Nanobody recognition of a mixed polar and hydrophobic surface on a Prevotella DUF4286 protein

A surface on which hydrophobic and charged side chains lie close together makes competing demands on a binder, which must shield the former from water without leaving the latter buried and unpaired. The site studied here, a set of strands and loops on a DUF4286 domain-containing protein from an unclassified Prevotella, posed this problem for a 125-residue nanobody. All structures were computed rather than measured, as was every judgement of whether a mutation raised or lowered binding.

Target sequence: MILLNTSFHLDSVLRDEFLSWINDVYKPAISSSGNFSDFLFARILEEVGQGVDAYCFQCRSASESDAKDWRDNAGVKLMSSFARRFPERVVYFTTLMEIL

Starting nanobody sequence: QVQLVESGGGLVQTGGSLRLSCAASGRTKFIQVIGWFRQAPGKEREFVSSIYLNKGNTFYANSVKGRFTISRDNAKNTVYLQMNSLKAEDTAVYYCAALLFSNLPHSDPESYKYWGQGTQVTVSS

Residues are numbered sequentially along each chain, without an antibody numbering scheme. In the starting model, CDR1 residues R27 and K29 formed salt bridges with target E88 and D11, while F30 lay against target H9, L10, V52, R89 and V91. CDR2 residue K55 paired with target E46, and CDR3 residues L100, F101 and L104 covered the strands bearing target H9, V91 and F93. Each design was compared with the best obtained up to that point, termed the working design.

The effect of R27→V, in CDR1, was to strengthen predicted binding. Valine gave up the salt bridge with target E88 but still rested against that residue, suggesting that a compact nonpolar group served better here than a long, flexible cation. This became the working design.

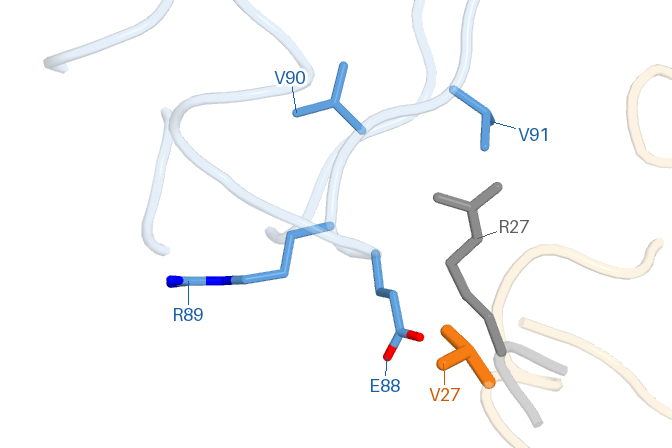
R27→V near target E88 and R89, with the old side chain in gray, the new in orange and target residues in blue. Throughout, dashed lines are the polar contacts of just the one model drawn; only those that persist from model to model count as bonds in the text.

For N54→K/K55→R/L104→F, the computed verdict was a large loss. In the working design, CDR2 residue N54 only grazed target E47, K55 no longer had a stable partner, and CDR3 residue L104 lay against target F93. The mutant could not be placed reliably, so the damaging change was not identifiable.

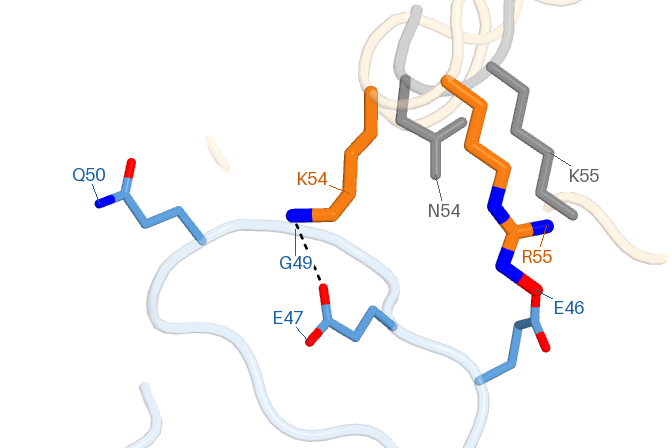
N54→K and K55→R near target E46, E47, G49 and Q50.

F30→L, in CDR1, was expected to weaken the complex. Leucine retained the phenylalanine's partners and added target V90, while the binder's N-terminus reached target E88 and its Q32 hydrogen-bonded to the backbone of target V48. These contacts did not explain the decline, and the mutation was set aside.

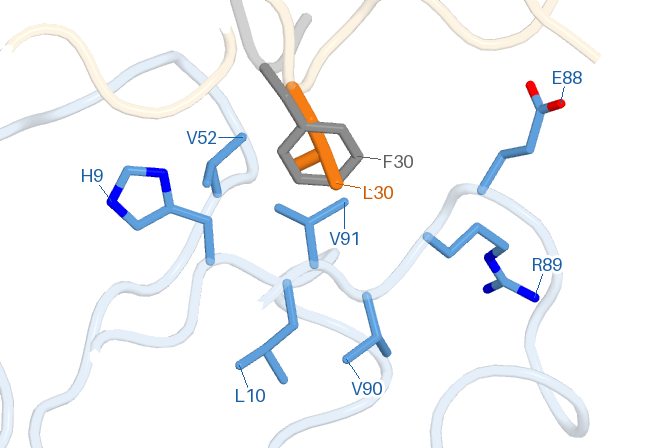
F30→L among target H9, L10, V52, R89, V90 and V91.

With F30→V/L100→S/F101→W, modelled binding worsened greatly, and no dependable complex emerged. Binder L100 had lain against target V91, and F101 had spanned target S7, H9, V91, Y92 and F93. Shrinking two hydrophobic residues while enlarging a third probably spoiled the fit over the strands.

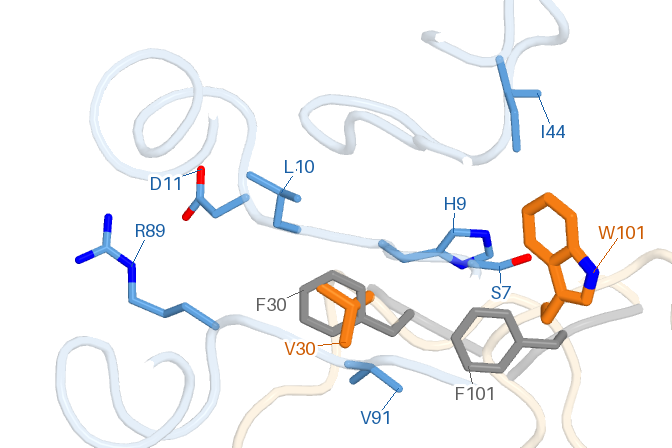
F30→V and F101→W near target S7, H9, L10 and V91.

The design carrying Q32→L underperformed the working design in predicted binding, and its position on the target was uncertain. This CDR1 glutamine had only brushed target H9 and V48. Its amide may nevertheless have mattered, since leucine cannot offer the side-chain hydrogen bond seen in the F30→L model.

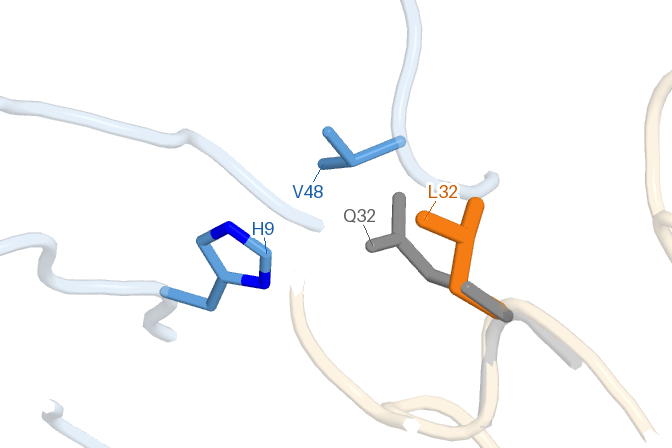
Q32→L beside target H9 and V48.

For binding to the target, F30→L/L100→Y/N103→W was predicted to be beneficial. Binder L30 lost target H9 but gained V90, Y100 preserved both the backbone hydrogen bond to target H9 and the contact with V91, and W103 in CDR3 lightly touched target S7. Binder Q32 and Y114 also gained hydrogen bonds, to the target V48 backbone and E88 respectively. Since F30→L alone had been unfavorable, the gain presumably depended on one or both CDR3 mutations. All three were carried forward.

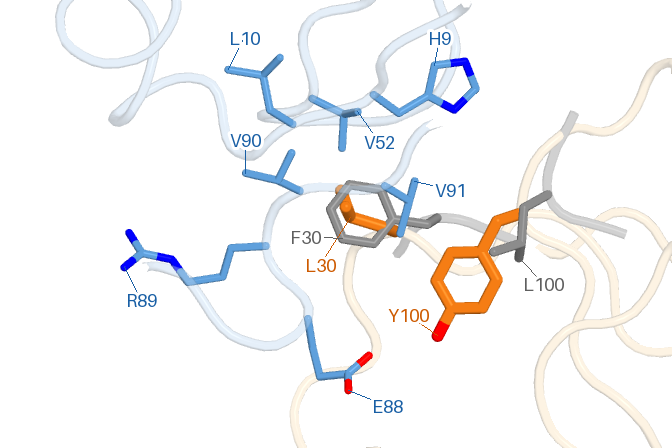
F30→L and L100→Y near target H9, L10, V52, V90 and V91.

What L30→M/Y100→A/L104→Y did to predicted binding was to weaken it severely, leaving no credible arrangement of the chains. Alanine could in principle keep a backbone hydrogen bond, but would cover little of target V91. The simultaneous changes beside target L10 and F93 may also have contributed.

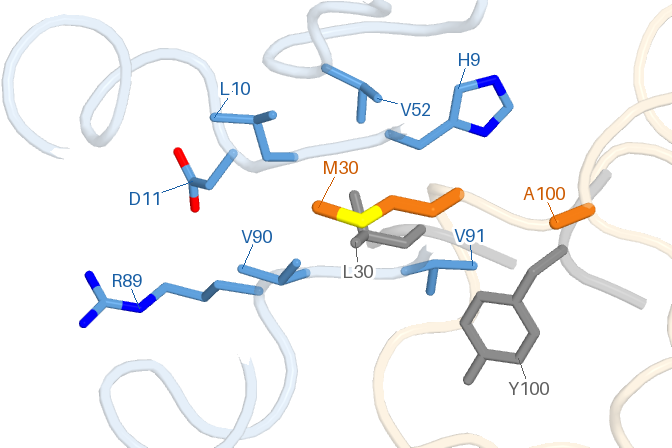
L30→M and Y100→A near target H9, L10, V52 and V91.

L30→F/F101→G/L104→D was scored as a large loss in computed binding, again without a trustworthy pose. Glycine removed the ring spanning the target strands, and aspartate put a charge where leucine had met target F93. Either would be expected to cost hydrophobic burial.

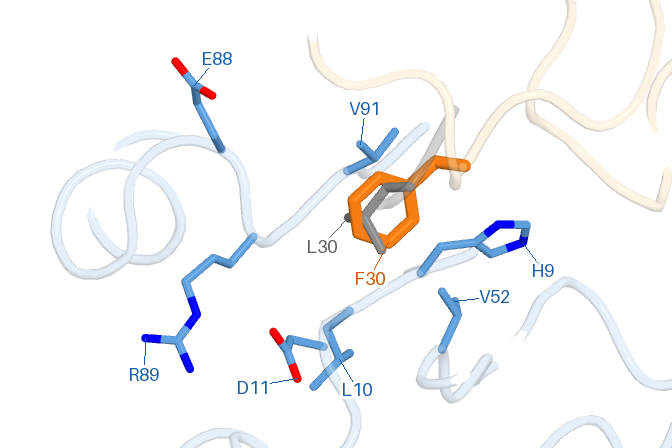
L30→F among target H9, L10, V52, R89 and V91.

L30→F/L104→I/Y114→R was expected to weaken the complex markedly. Binder F30 regained target H9 at the expense of V90, and I104 still met target F93, but R114 in CDR3 failed to replace the tyrosine's interaction with target E88. The hydrogen bonds from binder Q32 and Y100 also disappeared, suggesting a disturbance across the interface.

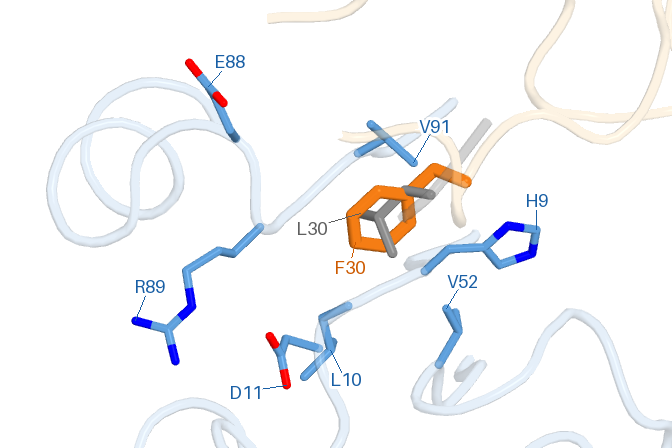
L30→F with target H9, L10, V52, E88 and V91.

With N54→V/Y100→A/S111→N, modelled binding deteriorated sharply and the complex was poorly defined. Binder N54 had merely skimmed target G49, and S111 in CDR3 had no consistent partner. Removal of Y100 from target V91 was therefore the likeliest cause, although it was not tested alone.

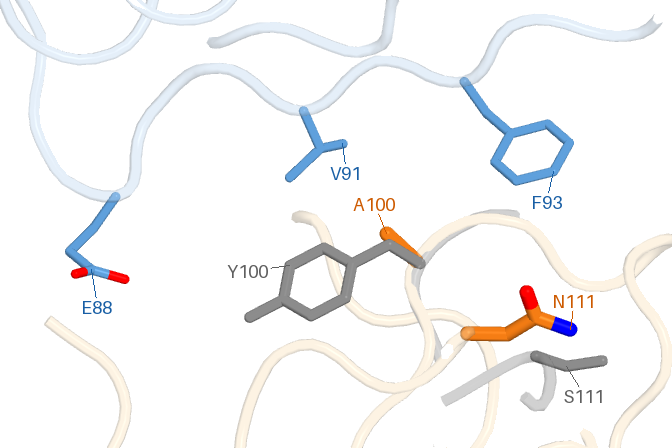
Y100→A and S111→N with target E88, V91 and F93.

The V27→R/W103→H/E110→D design fell short of the working design in predicted binding. Binder R27 hydrogen-bonded to the backbone of target P87 and lay against E88 and R89, without recovering its salt bridge. H103 grazed target F93 instead of S7, and CDR3 position 110 remained unengaged. The result agreed with the earlier preference for valine at 27, though it did not isolate that position.

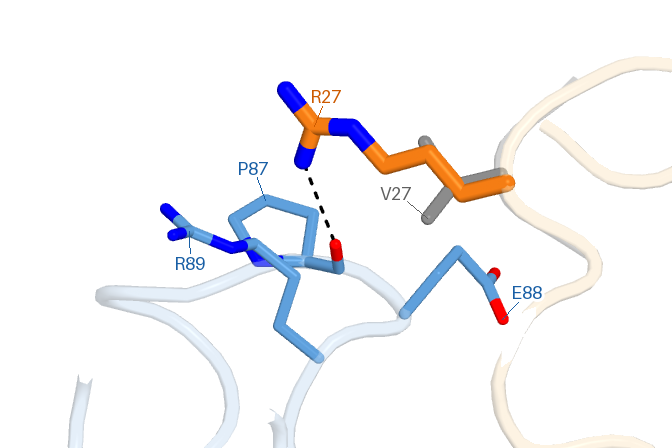
V27→R beside target P87, E88 and R89.

For binding, V27→I/N54→V/Y114→R was computed to be advantageous. The larger I27 reached target R89 as well as E88, V54 remained marginal beside target G49, and R114 replaced the tyrosine's hydrogen bond with a salt bridge to target E88. That bridge had been absent when Y114→R accompanied L30→F/L104→I, so it appeared to depend on context. The three mutations entered the working design together, and none could be credited separately.

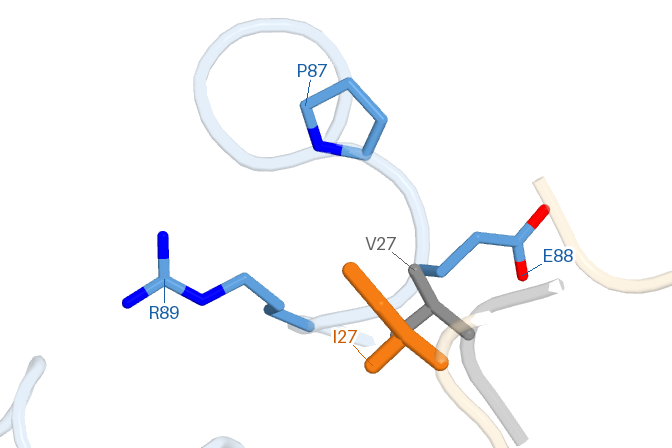
V27→I beside target P87, E88 and R89.

The effect of Q32→Y/F101→L/R114→Y was a steep fall in predicted binding, with no reliable placement of the nanobody. The mutations removed the amide that bonded to target V48, the ring over the strands and the charge paired with target E88. Their individual costs could not be separated.

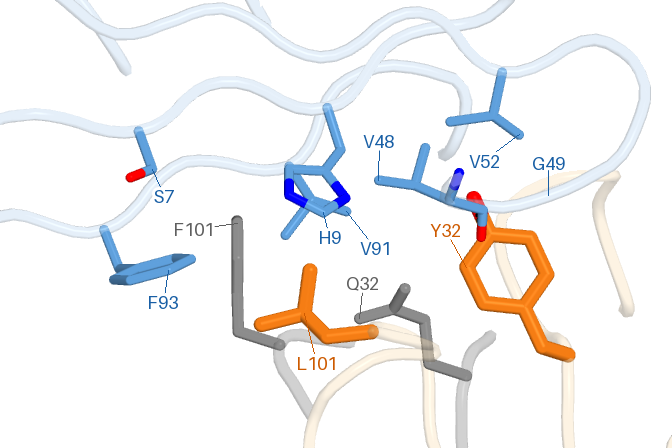
Q32→Y and F101→L near target H9, V48, V91 and F93.

For I27→S/F101→N/L104→Q, the computed verdict was a heavy loss, and the binding mode was unresolved. Each mutation exchanged a hydrophobic contact residue for a polar one, probably leaving the loop at target E88 and the strand at target F93 poorly covered.

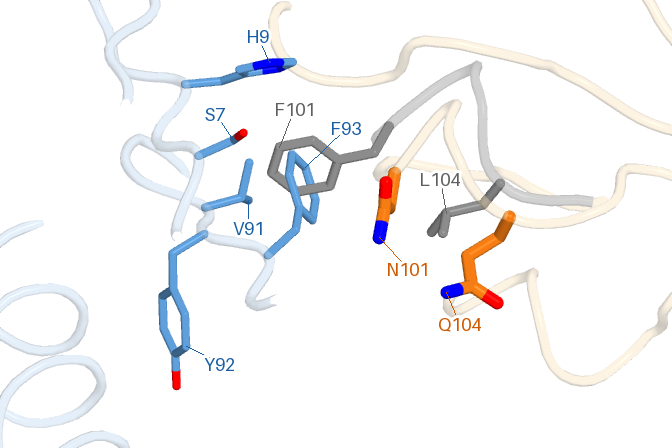
F101→N and L104→Q near target S7, H9, V91, Y92 and F93.

F101→Y alone was expected to weaken the complex greatly, and gave no convincing pose. Tyrosine adds only a hydroxyl, which suggests that the space bounded by target S7, H9, V91, Y92 and F93 lacked either room or a hydrogen-bonding partner for it.

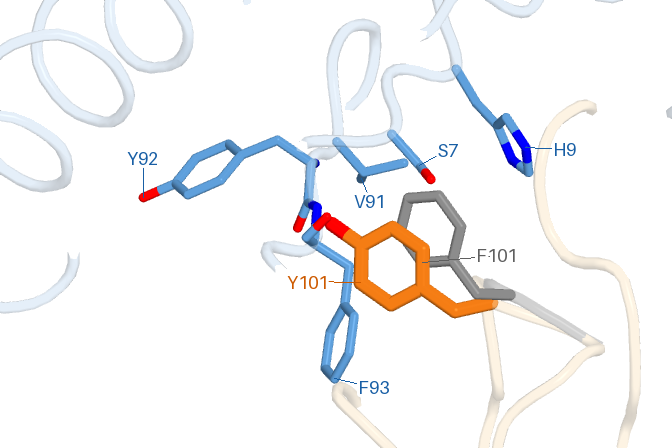
F101→Y laid onto the earlier design's pose, with target S7, H9, V91, Y92 and F93.

With F101→N, modelled binding also worsened greatly, and the nanobody had no well-defined position. A small amide could hardly replace the ring's broad nonpolar contact. Taken with the tyrosine result, this implied a need for both the shape and the hydrophobicity of phenylalanine.

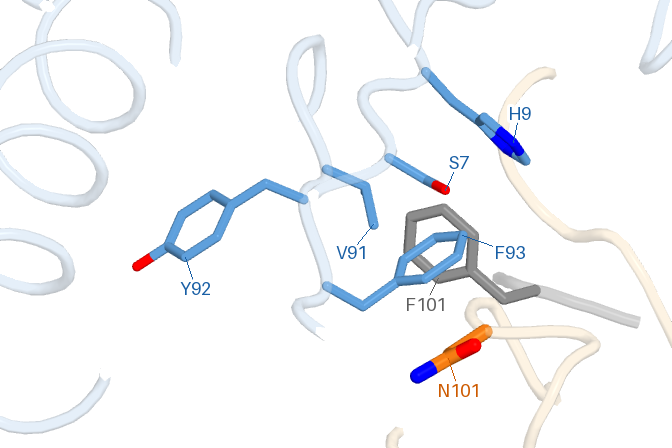
F101→N among target S7, H9, V91, Y92 and F93.

The best design overall thus carried R27→I/F30→L/N54→V/L100→Y/N103→W/Y114→R relative to the start. Its predicted binding was far better than that of the starting nanobody, and its interface was modelled with confidence.

Final nanobody sequence: QVQLVESGGGLVQTGGSLRLSCAASGITKLIQVIGWFRQAPGKEREFVSSIYLVKGNTFYANSVKGRFTISRDNAKNTVYLQMNSLKAEDTAVYYCAALYFSWLPHSDPESYKRWGQGTQVTVSS

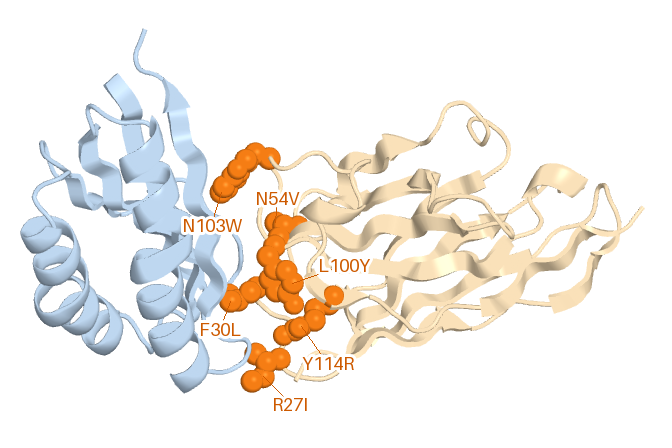
The whole final complex, with the target in pale blue, the binder in pale orange and side chains differing from the start as orange spheres.

The predictions favored a hydrophobic center over the target strands, with polar interactions around it. Phenylalanine at binder position 101 was the clearest requirement, as every design replacing it fared far worse. Around it, the best model placed Y100 on target V91 with a backbone hydrogen bond to H9, W103 against target S7 and H9, and L104 against target F93. Leucine at 30 covered target L10, V52 and V91, but was favored only in combination with the CDR3 mutations.

At the periphery, the models favored a branched aliphatic residue at binder position 27 beside target E88 and glutamine at 32 for the backbone of target V48. The best design also paired binder R114 with target E88 and retained binder K29, never varied, against target D11. The predictions argued against even a hydroxyl added to F101, against arginine at 27 and leucine at 32 and, on the weaker evidence of combined mutations, against small residues at 100 or polar ones at 104.